Fitting a minibinder to a class II aldolase

A glutamate juts from a helix near the C-terminus of the target, a class II aldolase family protein from Bacillota. Beside it lies a hydrophobic patch of leucine, valine and methionine, bordered by charged side chains and loops. A 93-residue minibinder is modelled against this site. Every structure and outcome here is computed, with each effect resting on how a predicted interface is rated and not on any measurement.

Target sequence: MYTQDQARDAVIAAIQAICQRGYALGTSGNVSVRTHEDAFVITPSSRPYPITTREDLCLVRLDGSGAQGPYPPSIEMSLHRRIYELRPDVMAVVHTHSPYAVTAASLEGIATIPPVDIEAVLYLGGSIAVAPFAPPGSAPLALNTGASLRDRAAVLLQNHGGVGVGRSIEDALSATDHLERLCQIYLTAVGRGRPRALPEEYLVEAMAQSRKQRGLY

Starting binder: GFKFSSEMTEDELIDLMFEAHKQITKENGLYRAPKADFRKYMKMILKSTRAHLADDGLKFSDLSPDEFQKIADQAVADAIEILGISHAAEHGN

In silico complex, binder last:
Amino acid sequence: MYTQDQARDAVIAAIQAICQRGYALGTSGNVSVRTHEDAFVITPSSRPYPITTREDLCLVRLDGSGAQGPYPPSIEMSLHRRIYELRPDVMAVVHTHSPYAVTAASLEGIATIPPVDIEAVLYLGGSIAVAPFAPPGSAPLALNTGASLRDRAAVLLQNHGGVGVGRSIEDALSATDHLERLCQIYLTAVGRGRPRALPEEYLVEAMAQSRKQRGLY
Amino acid sequence: GFKFSSEMTEDELIDLMFEAHKQITKENGLYRAPKADFRKYMKMILKSTRAHLADDGLKFSDLSPDEFQKIADQAVADAIEILGISHAAEHGN
Repeated sequence: MYTQDQARDAVIAAIQAICQRGYALGTSGNVSVRTHEDAFVITPSSRPYPITTREDLCLVRLDGSGAQGPYPPSIEMSLHRRIYELRPDVMAVVHTHSPYAVTAASLEGIATIPPVDIEAVLYLGGSIAVAPFAPPGSAPLALNTGASLRDRAAVLLQNHGGVGVGRSIEDALSATDHLERLCQIYLTAVGRGRPRALPEEYLVEAMAQSRKQRGLY
Repeated sequence: GFKFSSEMTEDELIDLMFEAHKQITKENGLYRAPKADFRKYMKMILKSTRAHLADDGLKFSDLSPDEFQKIADQAVADAIEILGISHAAEHGN
């Protein structure tokens, strides 16, 4: 569990990381970290990440009783809260508009991205769902995201982007990196042929190992 | 839903899990694996689950009914996913 000060530092480091990786342009995306006091710290809406400070961040109560900070919280606050409600193991949530995630989320007829390689299974947990489209900032988007995430470390948002989650900000960033990597691999592979499935016996053990490493049994 | 118990024999448990597999795949339009395939991979999943519990010094009998139910539900979900991935790869879905 993070203290509020630790959560603020973690969010600041993460927004710098996603900007450096090219996953966010200016104000797109959002990051939150869960705290001890049944709350989470989240990025504000519409403030450019290069000038965002720890003091600009919002403290939001999980019970919905309020938000504190000099700026309104991210429009996706409800999406982050929903994930924390459904996944007690998750301490950090990273949402980005990275190009391969957006592309993979925007394919007609594709509701899931299979775990094309061994790292997708180990770091993300298996197949990654594409949550149905709903307007940004809307209650339906939060509900769709929560339902589609299940026990995975990531989920795609139709025509929108991706979400990575973890037991720490480092794990959520790793999930975000692995989500973008999986989407790139998948898009490249289907453009050239049909991806070979991982052996079923390997999937059995690797999915269980991933779940244990992510604190899900 | 289906109620799974750590007091069931493995065959009883897998048979009930297969009933859950049939219902879930029907309700969600998912690939329903033949019983023989389901049993084969469910045995592997349960073996892996026991090994991971043993790493923490635990057996199925050490779990509360709710803890066991969660693990069993996850095992059914894993089998549905794994068998679905393999089916889609073989048939170009």

The binder meets the target with its second and third helices. Each candidate carries one edit and is compared with the template, meaning the best design so far.

Q: Binder Y41, on helix 2, lies against the target's E200 and hydrogen-bonds to it. Which way does predicted affinity move with Y41F?

A: Upward. F41 gives up the hydrogen bond, stays against E200 and also reaches target V204. Elsewhere, binder M44 leaves V204, and binder D55 loses its salt bridge to target K212. The hydroxyl may not repay the cost of shedding water at the interface, which would favor a nonpolar side chain. Y41F enters the template.

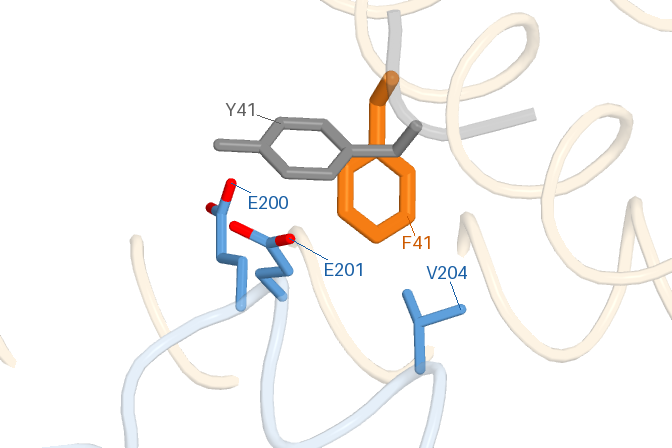
Y41F near target E200, E201 and V204, with the old side chain in gray, the new one in orange and target residues in blue. Here and below, any dashes link polar atoms that lie close in one sampled model; the text counts only contacts that most of the models share.

Q: Binder E81, on helix 3, hydrogen-bonds to target S127, including its backbone, forms a salt bridge with R152 and rests against S127 and M207. Should E81A be considered a downgrade in predicted binding?

A: Yes, a downgrade. Alanine only grazes R152, and the other contacts vanish. A methyl group can neither accept hydrogen bonds nor balance an arginine's charge, so the loss probably reflects the missing carboxylate. E81 stays.

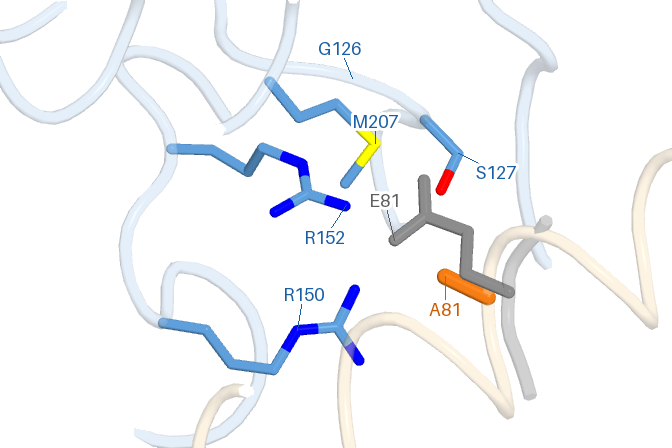
E81A with target G126, S127, R150, R152 and M207.

Q: Binder D78, on helix 3, forms a salt bridge with target R211. Is D78Y a gain, a loss or neutral for predicted binding?

A: A large loss. The candidate cannot be placed on the target with confidence, so there are no new contacts to trust. Tyrosine removes the charge that pairs with R211 and adds a bulky ring, and either change could be responsible. The template keeps D78.

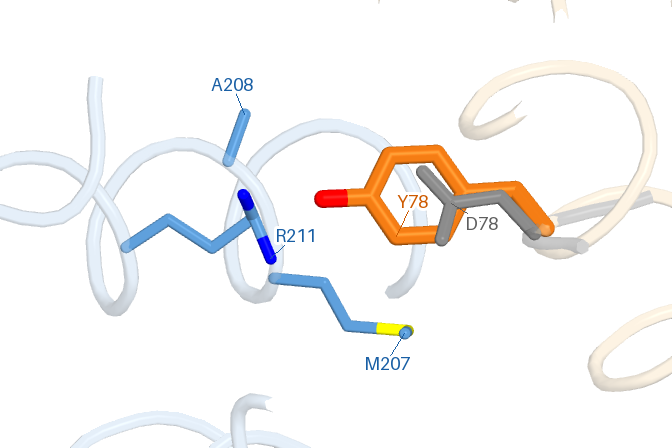
D78Y with target M207, A208 and R211.

Q: Binder I82, on helix 3, nestles among target E200, L203, V204 and M207. Which is expected to bind more tightly, the I82W candidate or the template?

A: The template, by a wide margin. Again no reliable bound arrangement emerges. Isoleucine already reaches across the hydrophobic patch, and the much larger indole ring probably cannot fit without pushing the helices apart. Being hydrophobic is evidently not enough here, and I82 remains.

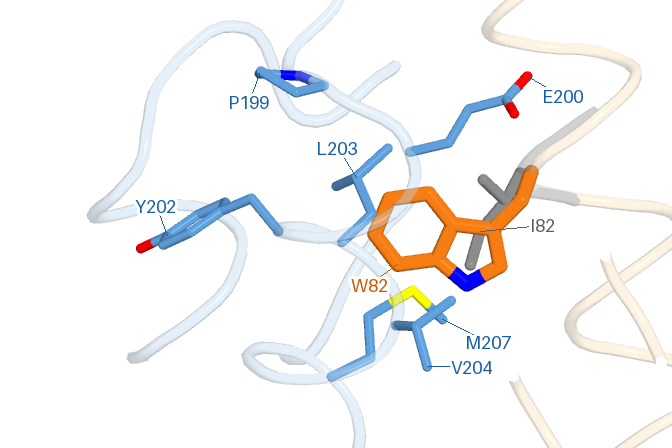
I82W, laid onto the earlier design's pose, with target P199, E200, Y202, L203, V204 and M207.

Q: Binder D37, on helix 2, has no lasting contact with the target. Is D37R a predicted upgrade over the template?

A: Yes, it is an upgrade. R37 forms a salt bridge with target E200. The likely explanation is that arginine supplies both the reach and the opposite charge, while the edit also removes an acid from the neighborhood of an acidic stretch of the target. The template now carries F41 and R37.

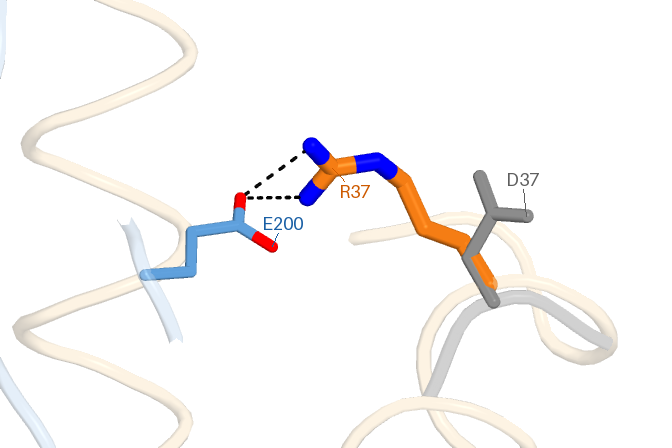
D37R with target E200.

Q: Binder E81 still engages target S127, R152 and M207. In which direction does E81D shift the computed affinity?

A: Neither; it stays about level. D81 keeps the hydrogen bonds to S127 and the salt bridge with R152. It loses touch with M207, while binder I85 picks up target A197. Set beside the alanine result, this suggests that the carboxylate matters more than the length of the chain carrying it. The template retains E81.

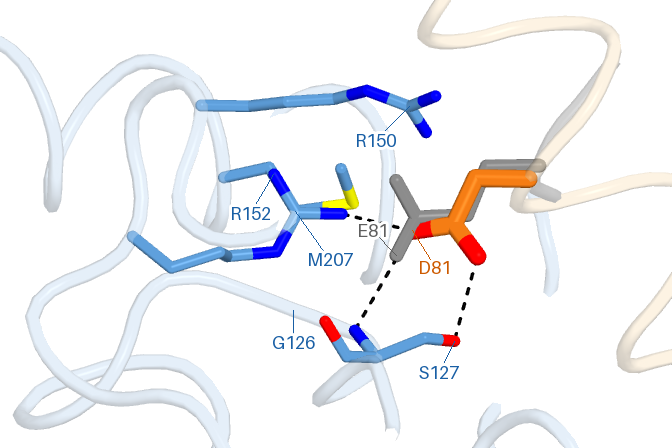
E81D with target G126, S127, R150, R152 and M207.

Q: Binder A89, near the end of helix 3, sits against A197 in a target loop. Does A89T count as a downgrade in the prediction?

A: Yes, it does. T89 touches target R196 as well as A197, but binder I85 loses its contact with target L203. The branched side chain may nudge the helix away from the hydrophobic patch, and threonine is also less suited to a helix than alanine. The edit is dropped.

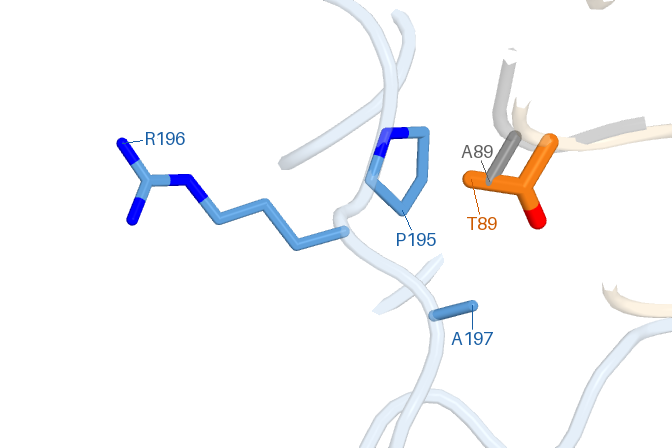
A89T with target P195, R196 and A197.

Q: Binder S86, on helix 3, touches target E200 and hydrogen-bonds to it. How should S86N be labelled for modelled binding: gain, loss or neutral?

A: Loss. N86 keeps both interactions with E200, and binder H52 gains contact with target A208. However, binder I85 comes away from L203 and binder A89 from A197. The larger amide seems to preserve the hydrogen bond at the expense of its neighbors' fit. Serine stays.

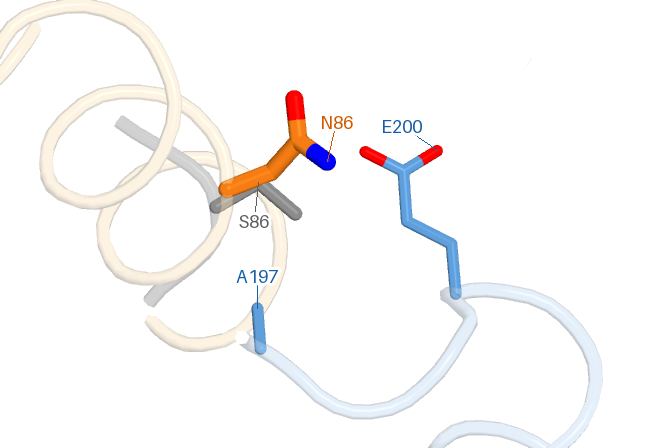
S86N with target A197 and E200.

Q: Binder A89 has target A197 as its partner. Between the A89K candidate and the template, which has the tighter predicted binding?

A: The template does. K89 remains against A197 and adds a hydrogen bond to the backbone of target P195, yet binder I85 again loses L203. Two chemically different replacements share this side effect, which suggests that extra bulk at position 89 disturbs the seating of helix 3. A89 is kept.

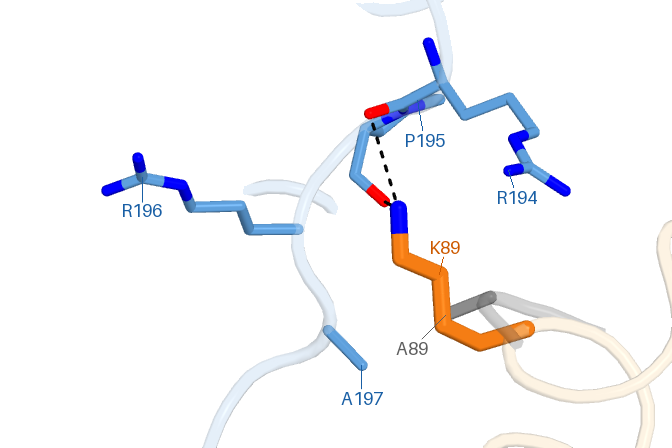
A89K with target R194, P195, R196 and A197.

Q: Binder F41 lies against target E200 and V204. With R37 now present, is the reversal F41Y expected to be an upgrade?

A: No, it is a large downgrade. Y41 regains the hydrogen bond to E200 and loses V204, while the salt bridge between binder D55 and target K212 returns. The design thus fares worse despite the restored polar contacts. The hydroxyl may be costly to bury, or may interfere with how R37 approaches E200, though the contacts do not settle this. The template is unchanged.

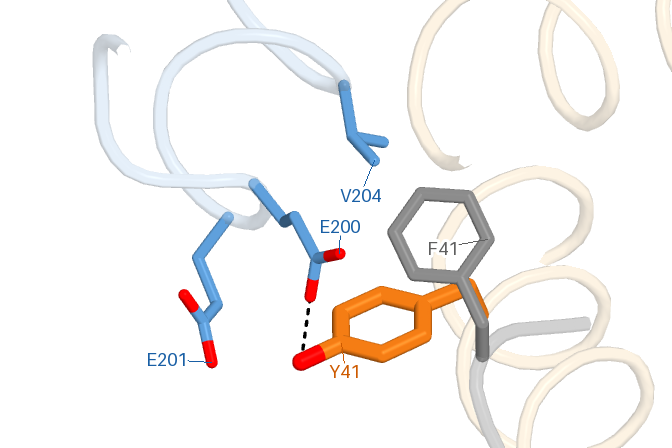
F41Y with target E200, E201 and V204.

Q: Starting again from binder F41 and its contacts with target E200 and V204, where does F41L take the predicted affinity?

A: Upward. L41 only brushes E200 and V204, so tighter packing at this position cannot be the reason. Binder H52 gains target A208 and binder D78 gains target M207, although binder S86 sits less closely against E200. A smaller nonpolar side chain may let the rest of the interface settle, an idea that fits the order of leucine over phenylalanine over tyrosine. L41 joins R37 in the template.

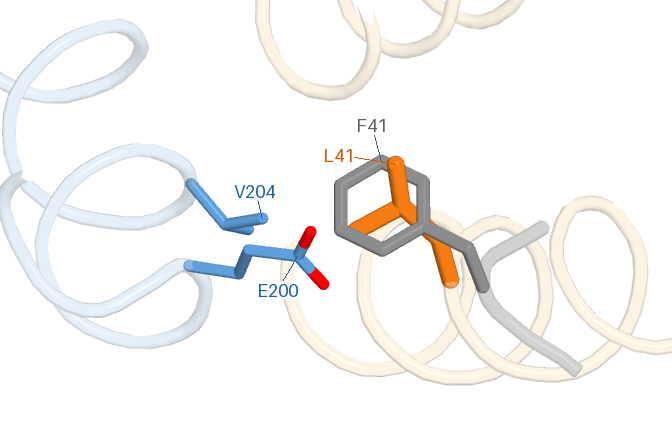
F41L with target E200 and V204.

Q: Binder H21 lies on helix 1 and makes no steady contact with the target. Should H21F be regarded as a predicted step down?

A: No, it is essentially a lateral move. F21 does not engage the target either, and the position is presumably too far away for the change of ring to matter. H21 stays.

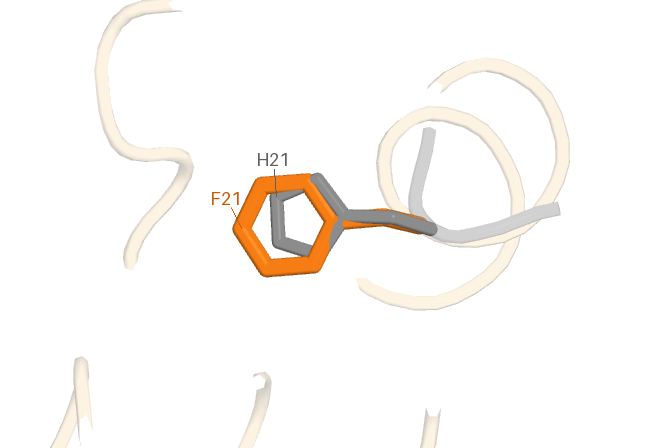
H21F, with no target residue close enough to be drawn.

Q: Binder D55, on helix 2, has no persistent target contact in the current template. Is D55E a computed gain, a loss or neutral?

A: Neutral. The longer acid just reaches target K212, while binder H52 loses contact with A208. A glancing encounter with a flexible lysine at the rim is probably worth little. The edit is not carried forward.

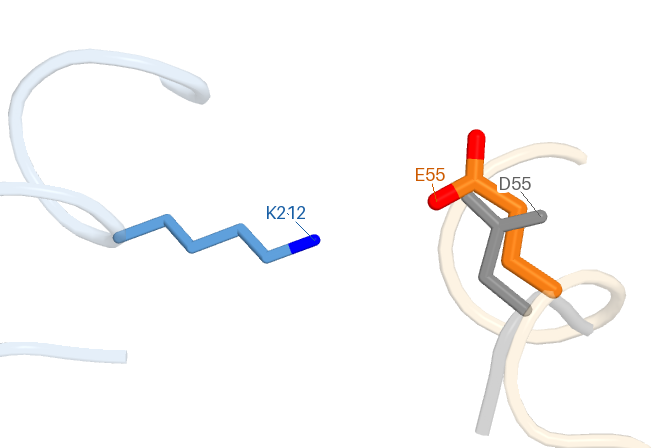
D55E with target K212.

Q: In the template containing L41, binder E81 still contacts target S127, R152 and M207. With E81D made in this setting, is the candidate or the template predicted to bind more tightly?

A: Neither; they look equivalent. D81 maintains the hydrogen bonds to S127 and the salt bridge with R152, and this time it also touches M207. The outcome is the same with or without that contact, again pointing to the carboxylate as the useful part. E81 remains.

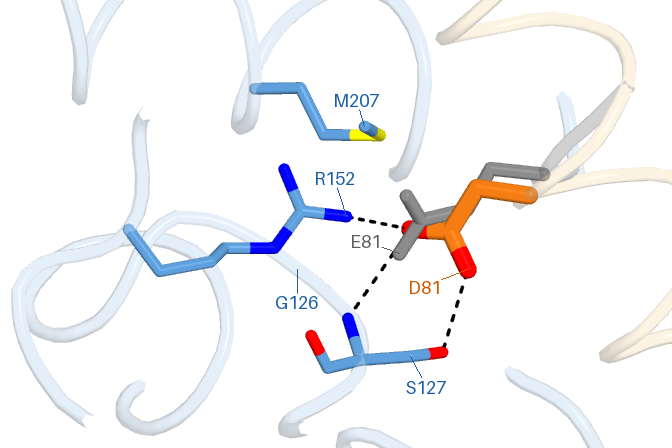
E81D with target G126, S127, R152 and M207.

Q: Binder E90, on helix 3, makes only a faint contact with target R194. Does E90Q upgrade the modelled binding?

A: No, it is a sideways move. Q90 has no steady target contact. Removing the charge costs nothing evident, which suggests that the approach to R194 contributes little. The template keeps E90.

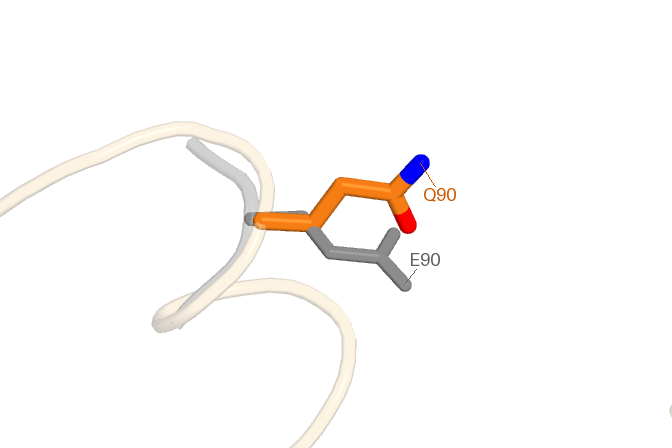
E90Q, with no target residue near enough to be shown.

The best design overall carries D37R and Y41L, the latter reached by way of phenylalanine. It is predicted to bind far better than the starting binder, and its interface is modelled with confidence.

Final binder: GFKFSSEMTEDELIDLMFEAHKQITKENGLYRAPKARFRKLMKMILKSTRAHLADDGLKFSDLSPDEFQKIADQAVADAIEILGISHAAEHGN

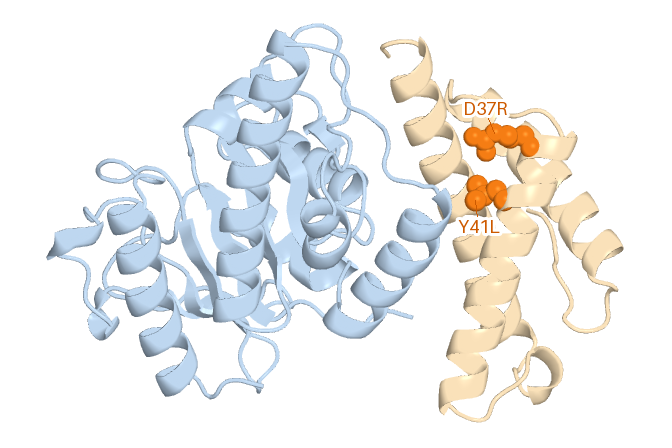
The whole final complex, with the target in pale blue, the binder in pale orange and the side chains that differ from the start as orange spheres.

The predictions favor a binder that covers the target's L203, V204 and M207 with moderately sized aliphatic side chains and complements the surrounding charges. Binder I82 occupies the center, flanked by I45 on V204 and I85 on P115 and L203. Target E200 is best served by arginine at binder position 37 and a small hydrogen-bonding serine at 86, with nonpolar leucine nearby at 41. Position 81 needs an acid of either length for target S127 and R152, and aspartate at 78 pairs with target R211. Binder S48 and H52 hydrogen-bond to target E205, though neither they nor I45 and I85 are tested by an edit.

The predictions disfavor tyrosine at binder positions 41 and 78, tryptophan at 82 and removal of the acid at 81. They also favor keeping 86 and 89 small, since each larger replacement tried there draws I85 away from target L203. On this target, an added hydrogen bond or contact is no assurance of better predicted binding when the surrounding fit suffers.